The target, a carrier domain-containing protein from Streptomyces: MSTRHLAGDGSSNLEEIVLGVVAEVVRTDSVTPGDSFYDLGGTSLQAVRICTRLGPRLGTDISPDTLFESGDLAEFIQAIAAAWA

The starting binder, a nanobody: QVQLVESGGGLVQAGGSLRLSCTASGRTSSLYAMAWFRQAPGKERDRVSAINLRAGITWYHDSVKGRFTISRDNAKNTVYLQMNSLKPEDTAVYYCAAARTAGAKTPEEFDYWGQGTQVTVSS

A model of the two together, with the target as the first chain:
Amino acid sequence: MSTRHLAGDGSSNLEEIVLGVVAEVVRTDSVTPGDSFYDLGGTSLQAVRICTRLGPRLGTDISPDTLFESGDLAEFIQAIAAAWA
Amino acid sequence: QVQLVESGGGLVQAGGSLRLSCTASGRTSSLYAMAWFRQAPGKERDRVSAINLRAGITWYHDSVKGRFTISRDNAKNTVYLQMNSLKPEDTAVYYCAAARTAGAKTPEEFDYWGQGTQVTVSS
């Protein structure tokens, strides 16, 4: 029950950006918030590439550890949003 | 160079509403965040609300949560502050600010400022 109330469309934009970059880097047609980076076959190099692409788009540094510590991409997205606040 | 122009301030009775607008022009693609600050006489300039222009994430000071809403219209390079249920304590000059980093929180961290618009809430 994610984030429509909180977003005012903000979480939609963040979710869209993150899922798109993950899909690009892991080379899959689609990625959902419920997907696990590990289950998508993600590697340490890919995690670094994802965060390297995300940082400039969001204007903040994102550690690959944040991605590895997240059980799914929804948790990753929430961690990014919380760190911004 | 970025220029910020605020509008929408005025005099309103307690319980009323106002909508502030801030339009950005110039090199707006360099901006990552915009925020509203307010300053009452004799007080410091305080951050009221902010928006990450890339991710759309928003932030609100506890004193305005549930009453104020920040939003954006990217086509118009404009950010709005809808202020509902206004209280006399909300009386201040409201400033629009913009930053080239998303992590800006204090006034010193914002690169561009509008000239401010007065909001006066009468009891």
């Amino acid at each position: 029950m994610s984030t429509r109330h909180l977003a005012g469309d903000g979480s939609s934009n963040l979710e869209e950006i993150v899922l798109g970059v993950v899909a690009e880097v892991v080379r899959t047609d689609s990625v959902t918030p419920g997907d696990s980076f590990y289950d998508l076959g993600g590697t340490s190099l890919q995690a670094v590439r994802i965060c390297t692409r995300l940082g400039p788009r969001l204007g903040t540094d994102i550690s690959p550890d944040t991605l590895f510590e997240s059980g799914d991409l929804a948790e990753f997205i929430q961690a990014i949003a919380a760190a911004w606040a | 160079q970025v220029q910020l122009v605020e509008s929408g301030g005025g005099l309103v009775q307690a319980g009323g509403s106002l909508r502030l607008s801030c339009t950005a022009s110039g090199r707006t693609s360099s901006l990552y965040a915009m925020a509203w600050f307010r300053q009452a006489p004799g007080k410091e300039r305080d951050r009221v609300s902010a928006i990450n222009l890339r991710a759309g994430i928003t932030w609100y000071h506890d004193s305005v949560k549930g009453r104020f809403t920040i939003s954006r219209d990217n086509a118009k390079n404009t950010v709005y502050l809808q202020m509902n249920s206004l209280k006399p304590e909300d009386t201040a000059v409201y400033y629009c600010a913009a930053a080239r980093t998303a992590g800006a929180k204090t006034p010193e961290e914002f690169d561009y400022w509008g000239q401010g618009t007065q909001v006066t809430v009468s009891s």

The site combines the target's helical residues N13, L14, I17, P56, R57, L58 and A81 with its loop residues M1, G59, T60, W84 and A85. The nanobody meets it mainly through CDR2, with help from CDR1 and CDR3. Numbering runs sequentially along each chain, not by an antibody scheme. All structures and binding effects here come from computation rather than measurement. Every substitution is in the binder, and the parent sequence is the best design so far.

Q: Following A50F+R54F+T101D, how does the binder compare with the starting sequence?

A: It is predicted to bind worse. In CDR2, A50 only grazes the target's W84, and R54 its I17 and R57; T101 in CDR3 has no steady partner. The mutant cannot be placed reliably, perhaps because two new aromatic rings crowd CDR2.

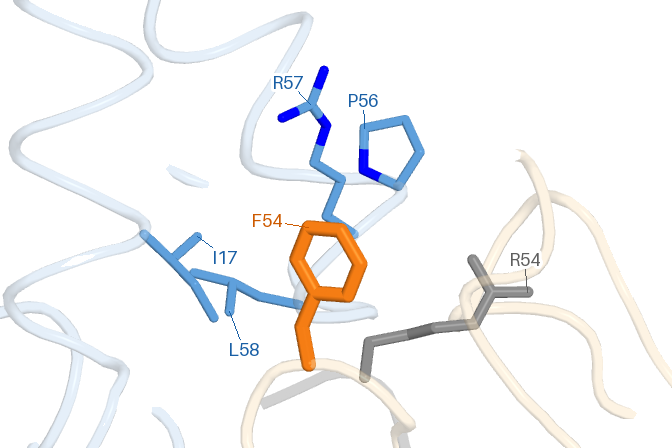
R54F beside the target's I17, R57 and L58, with the old side chain gray, the new one orange and target residues blue. The close-ups each come from a single predicted structure, whose polar contacts are dashed; the text goes by what most predictions agree on, which may be fewer bonds.

Q: Is G56N+T58S+K105R predicted to be a poorer binder than the parent sequence?

A: No, it is predicted to be better and becomes the parent. The pose shifts, and N56 in CDR2 packs against the target's G10 and N13, which glycine only brushed. In CDR3, lysine hydrogen-bonded to the target's A85 backbone; arginine, with more donors, reaches its W84 backbone too. S58 stays marginal, like threonine, so the other two probably supply the gain.

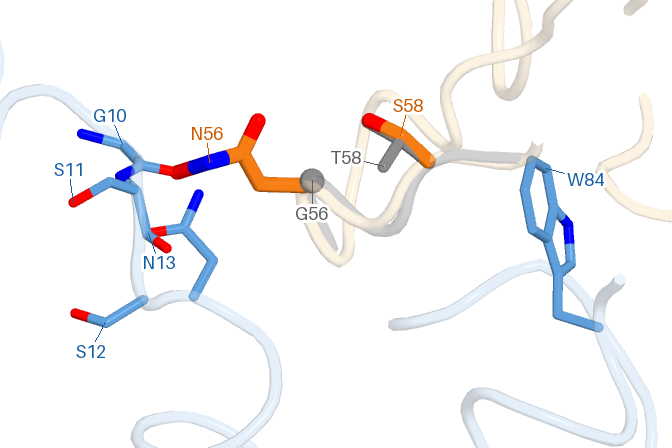
G56N and T58S near the target's G10, N13 and W84, with both poses overlaid.

Q: After Y32K+N56G, is the target expected to be bound less tightly?

A: Yes, less tightly in the prediction. Y32 in CDR1 hydrogen-bonds to the target's P56 backbone and lies against its L58 and G59, whereas lysine finds no lasting partner. Glycine at binder position 56 gives up the packing on the target's G10 and N13. Either loss could matter.

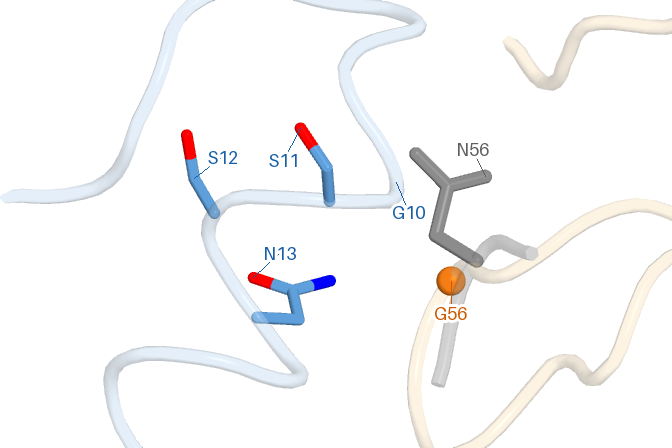
N56G beside the target's G10, S11 and N13.

Q: Would R100E+R105K+F110Y be expected to bind less well than the parent sequence?

A: No, comparable binding is predicted, and the parent stays. CDR3 positions 100 and 110 make no steady contact before or after. K105 trades arginine's hydrogen bonds for packing on the target's A85. As the pose shifts, the binder's N56 leaves the target's N13, while the binder's L53 gains the target's L6, possibly offsetting the losses.

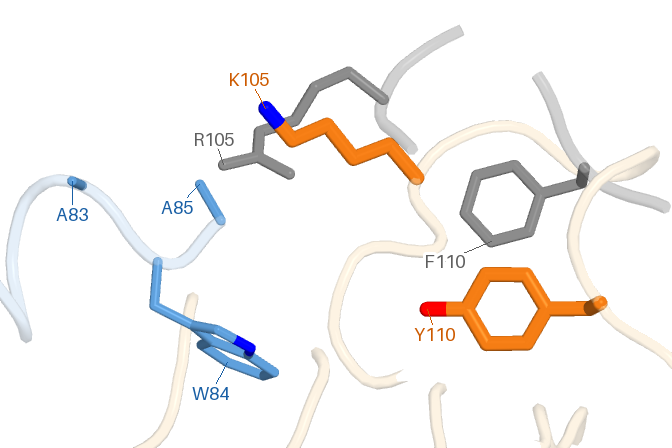
R105K and F110Y with the target's A83, W84 and A85.

Q: Is Y32K+N52F+R105K a predicted gain-of-affinity combination?

A: No, predicted affinity falls sharply, and no dependable pose emerges. N52 in CDR2 hydrogen-bonds to the target's L58 backbone and packs on its W84. Phenylalanine is larger and cannot make that bond. The other two substitutions have appeared in milder outcomes, which casts suspicion on N52F without isolating it.

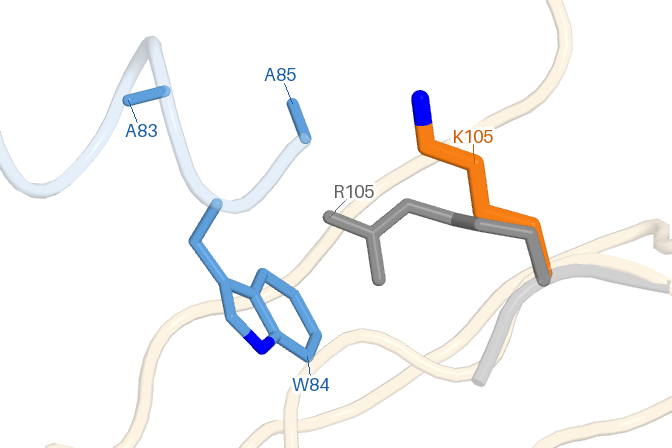
R105K overlaid on the parent's pose, near the target's W84 and A85.

Q: Following Y32G+A55H+I57L, how does predicted binding compare with the parent's?

A: It is predicted to be far worse, with the pose uncertain. In CDR2, A55 packs on the target's L14 and forms a backbone-to-backbone hydrogen bond with it, while I57 sits against the target's L14, A81 and W84. Histidine may not fit so close an approach, and glycine also strips away Y32's ring.

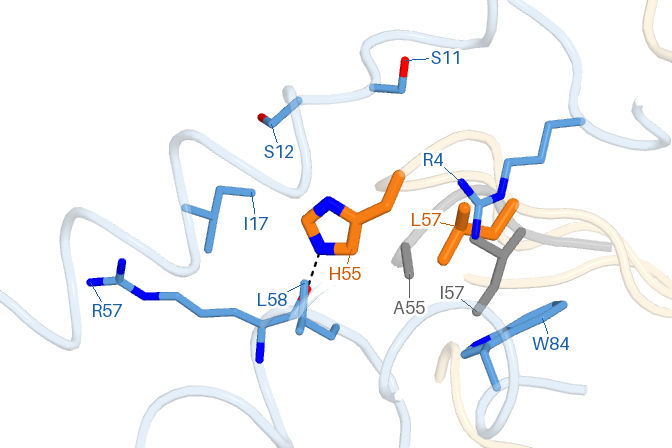
A55H and I57L among the target's I17, L58 and W84.

Q: Is N56R+S58Y+T101N modelled as a poorer binder than the parent sequence?

A: Yes, far poorer by prediction, and it settles into no clear pose. N56 rests against the target's G10 and N13, while S58 skims the target's W84 and T101 its G59. Arginine and tyrosine may be too large for this edge of CDR2.

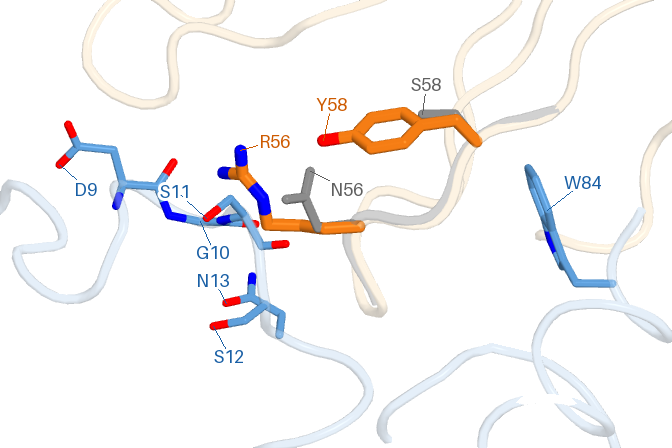
N56R and S58Y overlaid on the parent's pose, near the target's G10, N13 and W84.

Q: After Y32T+A55F+R105V, is the target predicted to be held less tightly?

A: Yes, much less tightly in the model, which offers no trustworthy pose. Threonine lacks Y32's reach toward the target's P56, and valine cannot donate R105's side-chain hydrogen bonds. Phenylalanine, like histidine earlier, puts a ring where A55 meets the target's L14, again suggesting limited room.

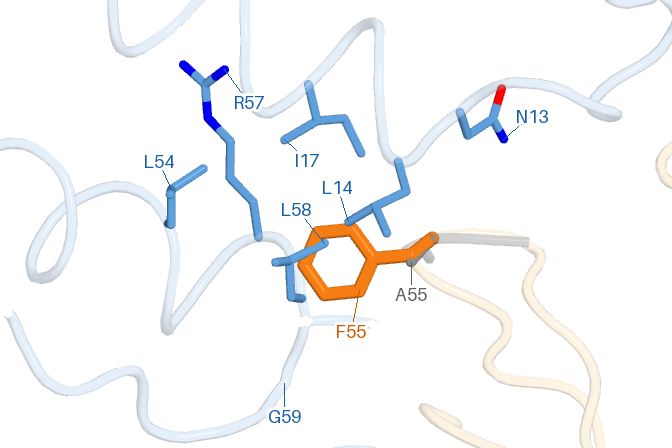
A55F overlaid on the parent's pose, near the target's L14, I17 and L58.

Q: Would R54K+A102R be expected to bind less well than the parent sequence?

A: No, better binding is predicted, and this mutant becomes the parent. K54 packs on the target's L58 and G59, where arginine made only glancing contacts. In CDR3, A102 had backbone hydrogen bonds with the target's G59 and W84. R102 instead forms a salt bridge with the target's D61, bonds to its G55 backbone and packs along its G55, P56 and G59.

The shifted pose also brings the binder's A50 onto the target's W84 and the binder's A55 onto its L58, though Y32 and R105 each lose contacts. Neither substitution can take sole credit.

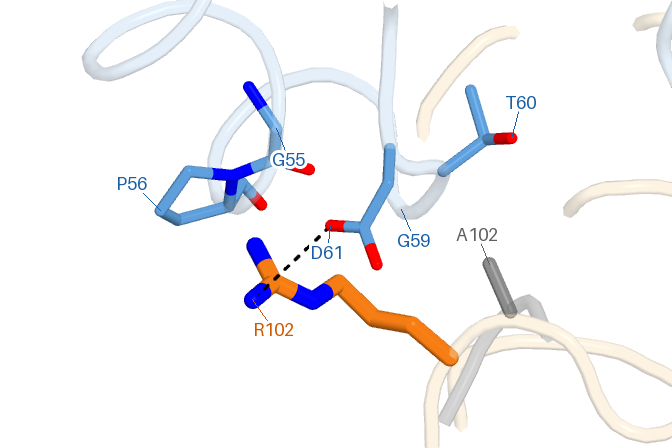
A102R beside the target's G55, P56 and D61, with both poses overlaid.

Q: Is Y32Q+K54P+R105K a predicted gain-of-affinity combination?

A: No, computed affinity drops steeply and the pose is unresolved. The parent's Y32 packs on the target's G59, K54 on its L58 and G59, and R105 on its A85. Proline removes lysine's long side chain and restricts the backbone, so it may distort CDR2.

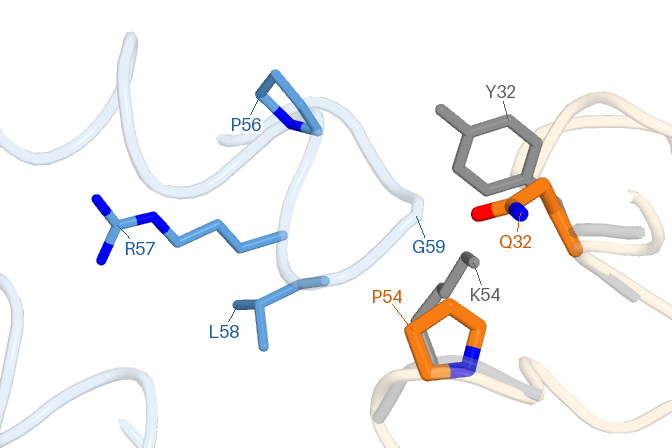
K54P and Y32Q overlaid on the parent's pose, near the target's L58 and G59.

Q: Following I51V+N52R+R105K, how does the binder compare with the parent sequence?

A: It is predicted to bind far worse, without a reliable pose. I51 in CDR2 hardly meets the target, and R105 packs on the target's A85. N52 is again exchanged for something larger, suggesting that a compact amide suits its place between the target's L58 and W84.

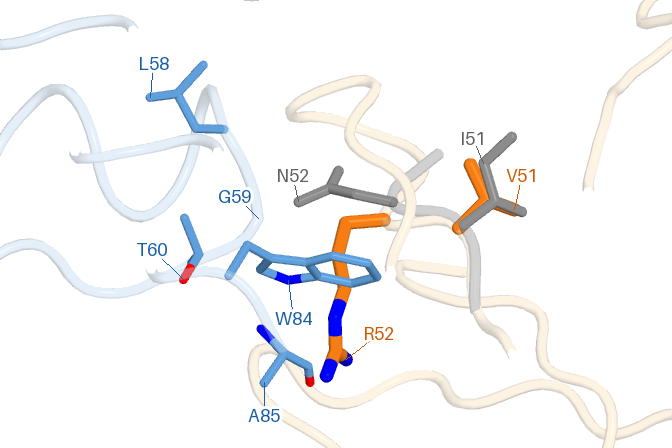
N52R and I51V overlaid on the parent's pose, near the target's L58 and W84.

Q: Is Y32Q+A33V+R102A expected to be a poorer binder than the parent sequence?

A: No, it is predicted to be better and takes over as parent. In CDR1, Y32 packed on the target's G59 and A33 grazed its W84; neither replacement makes steady contact. Restoring A102 surrenders the salt bridge for packing on the target's L58. In the new pose R105 hydrogen-bonds to the target's G59 backbone, while K54 and A55 lose some packing. These contacts do not readily explain the gain, but the salt bridge appears dispensable.

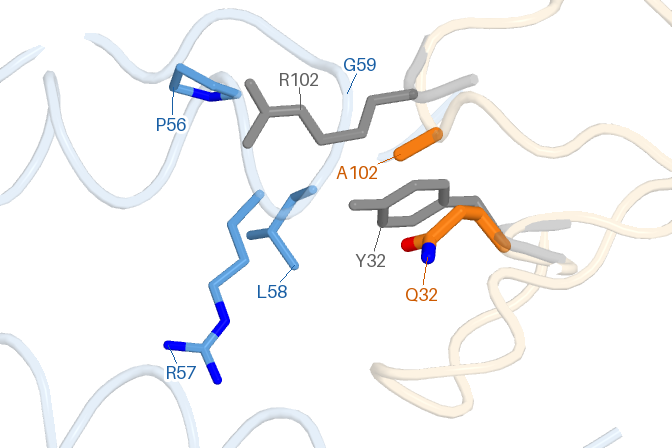
R102A and Y32Q near the target's P56, L58 and G59, with both poses overlaid.

Q: After K54R+N56G+A102L, is the target expected to be bound less tightly?

A: Yes, far less tightly by prediction, with no convincing pose. The parent engages the target's N13 twice, through a hydrogen bond from K54's backbone and through N56's packing. Both positions change here, and leucine may also disturb A102's fit against the target's L58.

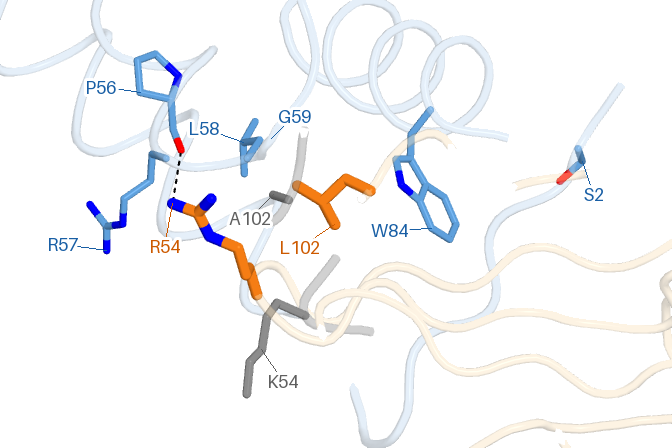
A102L and K54R near the target's R57, L58 and G59.

Q: Would I51F+L53Q+I57L be expected to bind less well than the parent sequence?

A: Yes, much weaker binding is predicted. CDR2 positions 51 and 53 remain marginal, and L57 packs on the target's L14, A81 and W84 just as isoleucine does. The contacts leave the loss unexplained, though altered loop shape is possible.

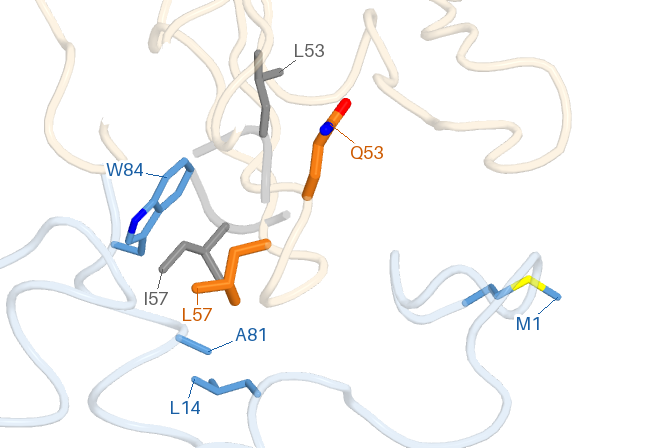
I57L and L53Q with the target's M1, L14, A81 and W84.

Q: Is K54R+S58R+A102L a predicted gain-of-affinity combination?

A: No, modelled affinity is greatly reduced. R54 lacks K54's backbone bond to the target's N13, and R58 only brushes the target's W84, as serine did. L102 trades the target's L58 for its R57, G59 and W84. The shifted pose adds other contacts, but the binder's framework residue R47 loses its bond to the target's A85, N56 leaves the target's N13, and R105 releases its G59. The new contacts apparently do not compensate.

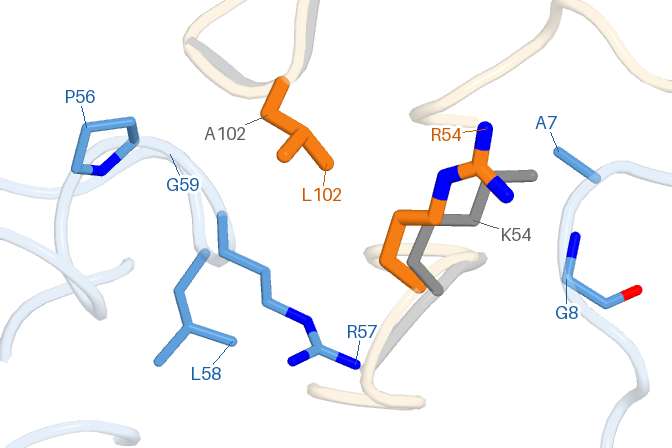
A102L and K54R near the target's R57, L58 and G59, with both poses overlaid.

Q: Following L53I+G103T, how does computed binding compare with the parent's?

A: It is predicted to be worse. L53 grazes the target's M1 and N13, whereas isoleucine makes no steady contact. T103 in CDR3 packs on the target's G59, which glycine scarcely reached. However, the pose moves and K54 loses its bond to the target's N13, perhaps outweighing that packing.

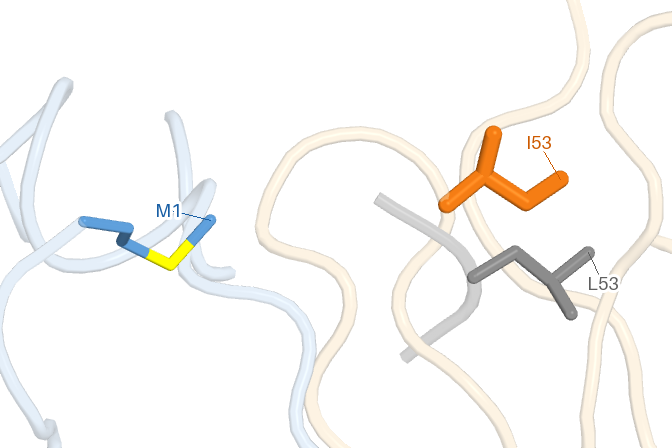
L53I beside the target's M1.

Q: Is A50I+S58A+R105K modelled as a poorer binder than the parent sequence?

A: Yes, it is predicted to be far poorer. I50 packs on the target's W84 as alanine does, and position 58 stays peripheral. R105 bonds to the target's G59 and A85 backbones, but K105 only skims G59, and R47 also lets go of the target's A85. Lysine was tolerated in an earlier mutant, so the shifted pose and added bulk at position 50 may contribute.

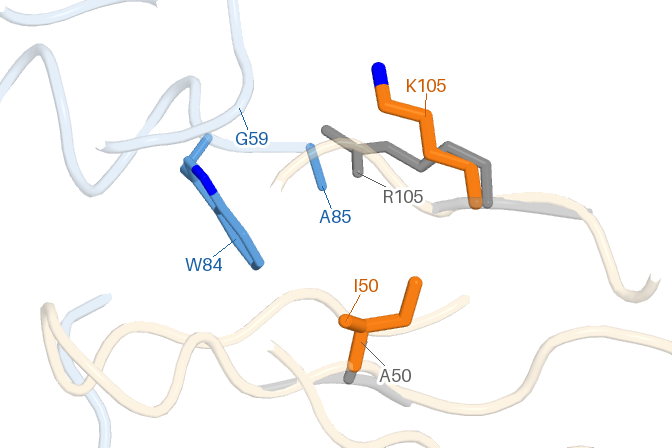
R105K and A50I near the target's G59, W84 and A85, with both poses overlaid.

Q: After A102S+R105W, is the target expected to be held less tightly?

A: Yes, much less tightly in the prediction, and the complex cannot be modelled with confidence. Serine puts a hydroxyl where A102 meets the target's hydrophobic L58. Tryptophan, rigid and with one side-chain donor, probably cannot bridge the target's G59 and A85 as arginine does.

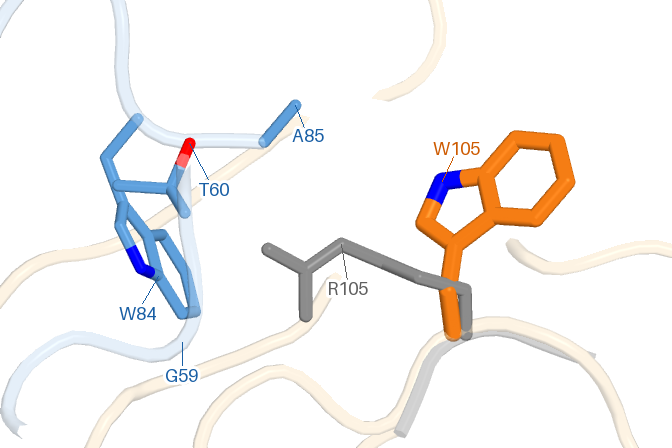
R105W overlaid on the parent's pose, near the target's G59, W84 and A85.

The best design overall carries Y32Q+A33V+R54K+G56N+T58S+K105R. It is predicted to bind far better than the start, with a confidently modelled interface.

Its sequence is: QVQLVESGGGLVQAGGSLRLSCTASGRTSSLQVMAWFRQAPGKERDRVSAINLKANISWYHDSVKGRFTISRDNAKNTVYLQMNSLKPEDTAVYYCAAARTAGARTPEEFDYWGQGTQVTVSS

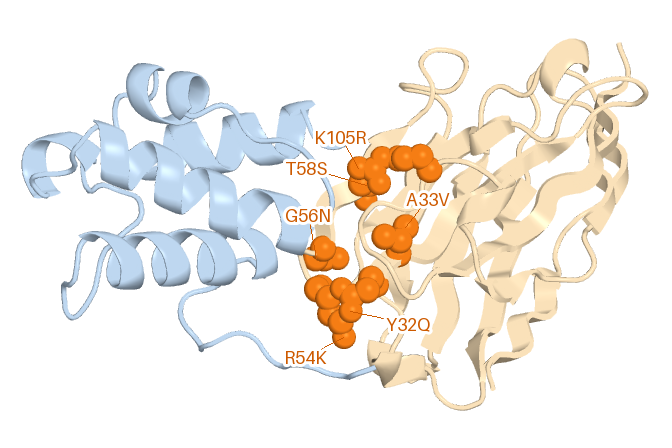
The final complex, with the target pale blue, the binder pale orange and side chains that differ from the start as orange spheres.

What does this target want from a binder? No substitution was made alone, so each preference is an inference. The predictions favor a hydrophobic CDR2 face: small A50 against the target's W84, small A55 against its L14, I57 across its L14, A81 and W84, and aromatic W59 over its W84 and A85.

Around that face, they favor polar groups that reach the target's backbone: compact N52 to the target's L58, long R105 to its G59 and A85, and framework R47 to its A85. The binder's K54 backbone and N56 side chain hold the target's N13. Alanine suffices at binder position 102, and position 32 need not be aromatic.

The predictions disfavor bulk at binder positions 50, 52, 55 and 58, proline at 54 and hydrophobic replacements for R105. Even conservative swaps such as I57L appear only in weaker predicted binders, and extra contacts are no sure gain when the pose shifts and existing hydrogen bonds are lost.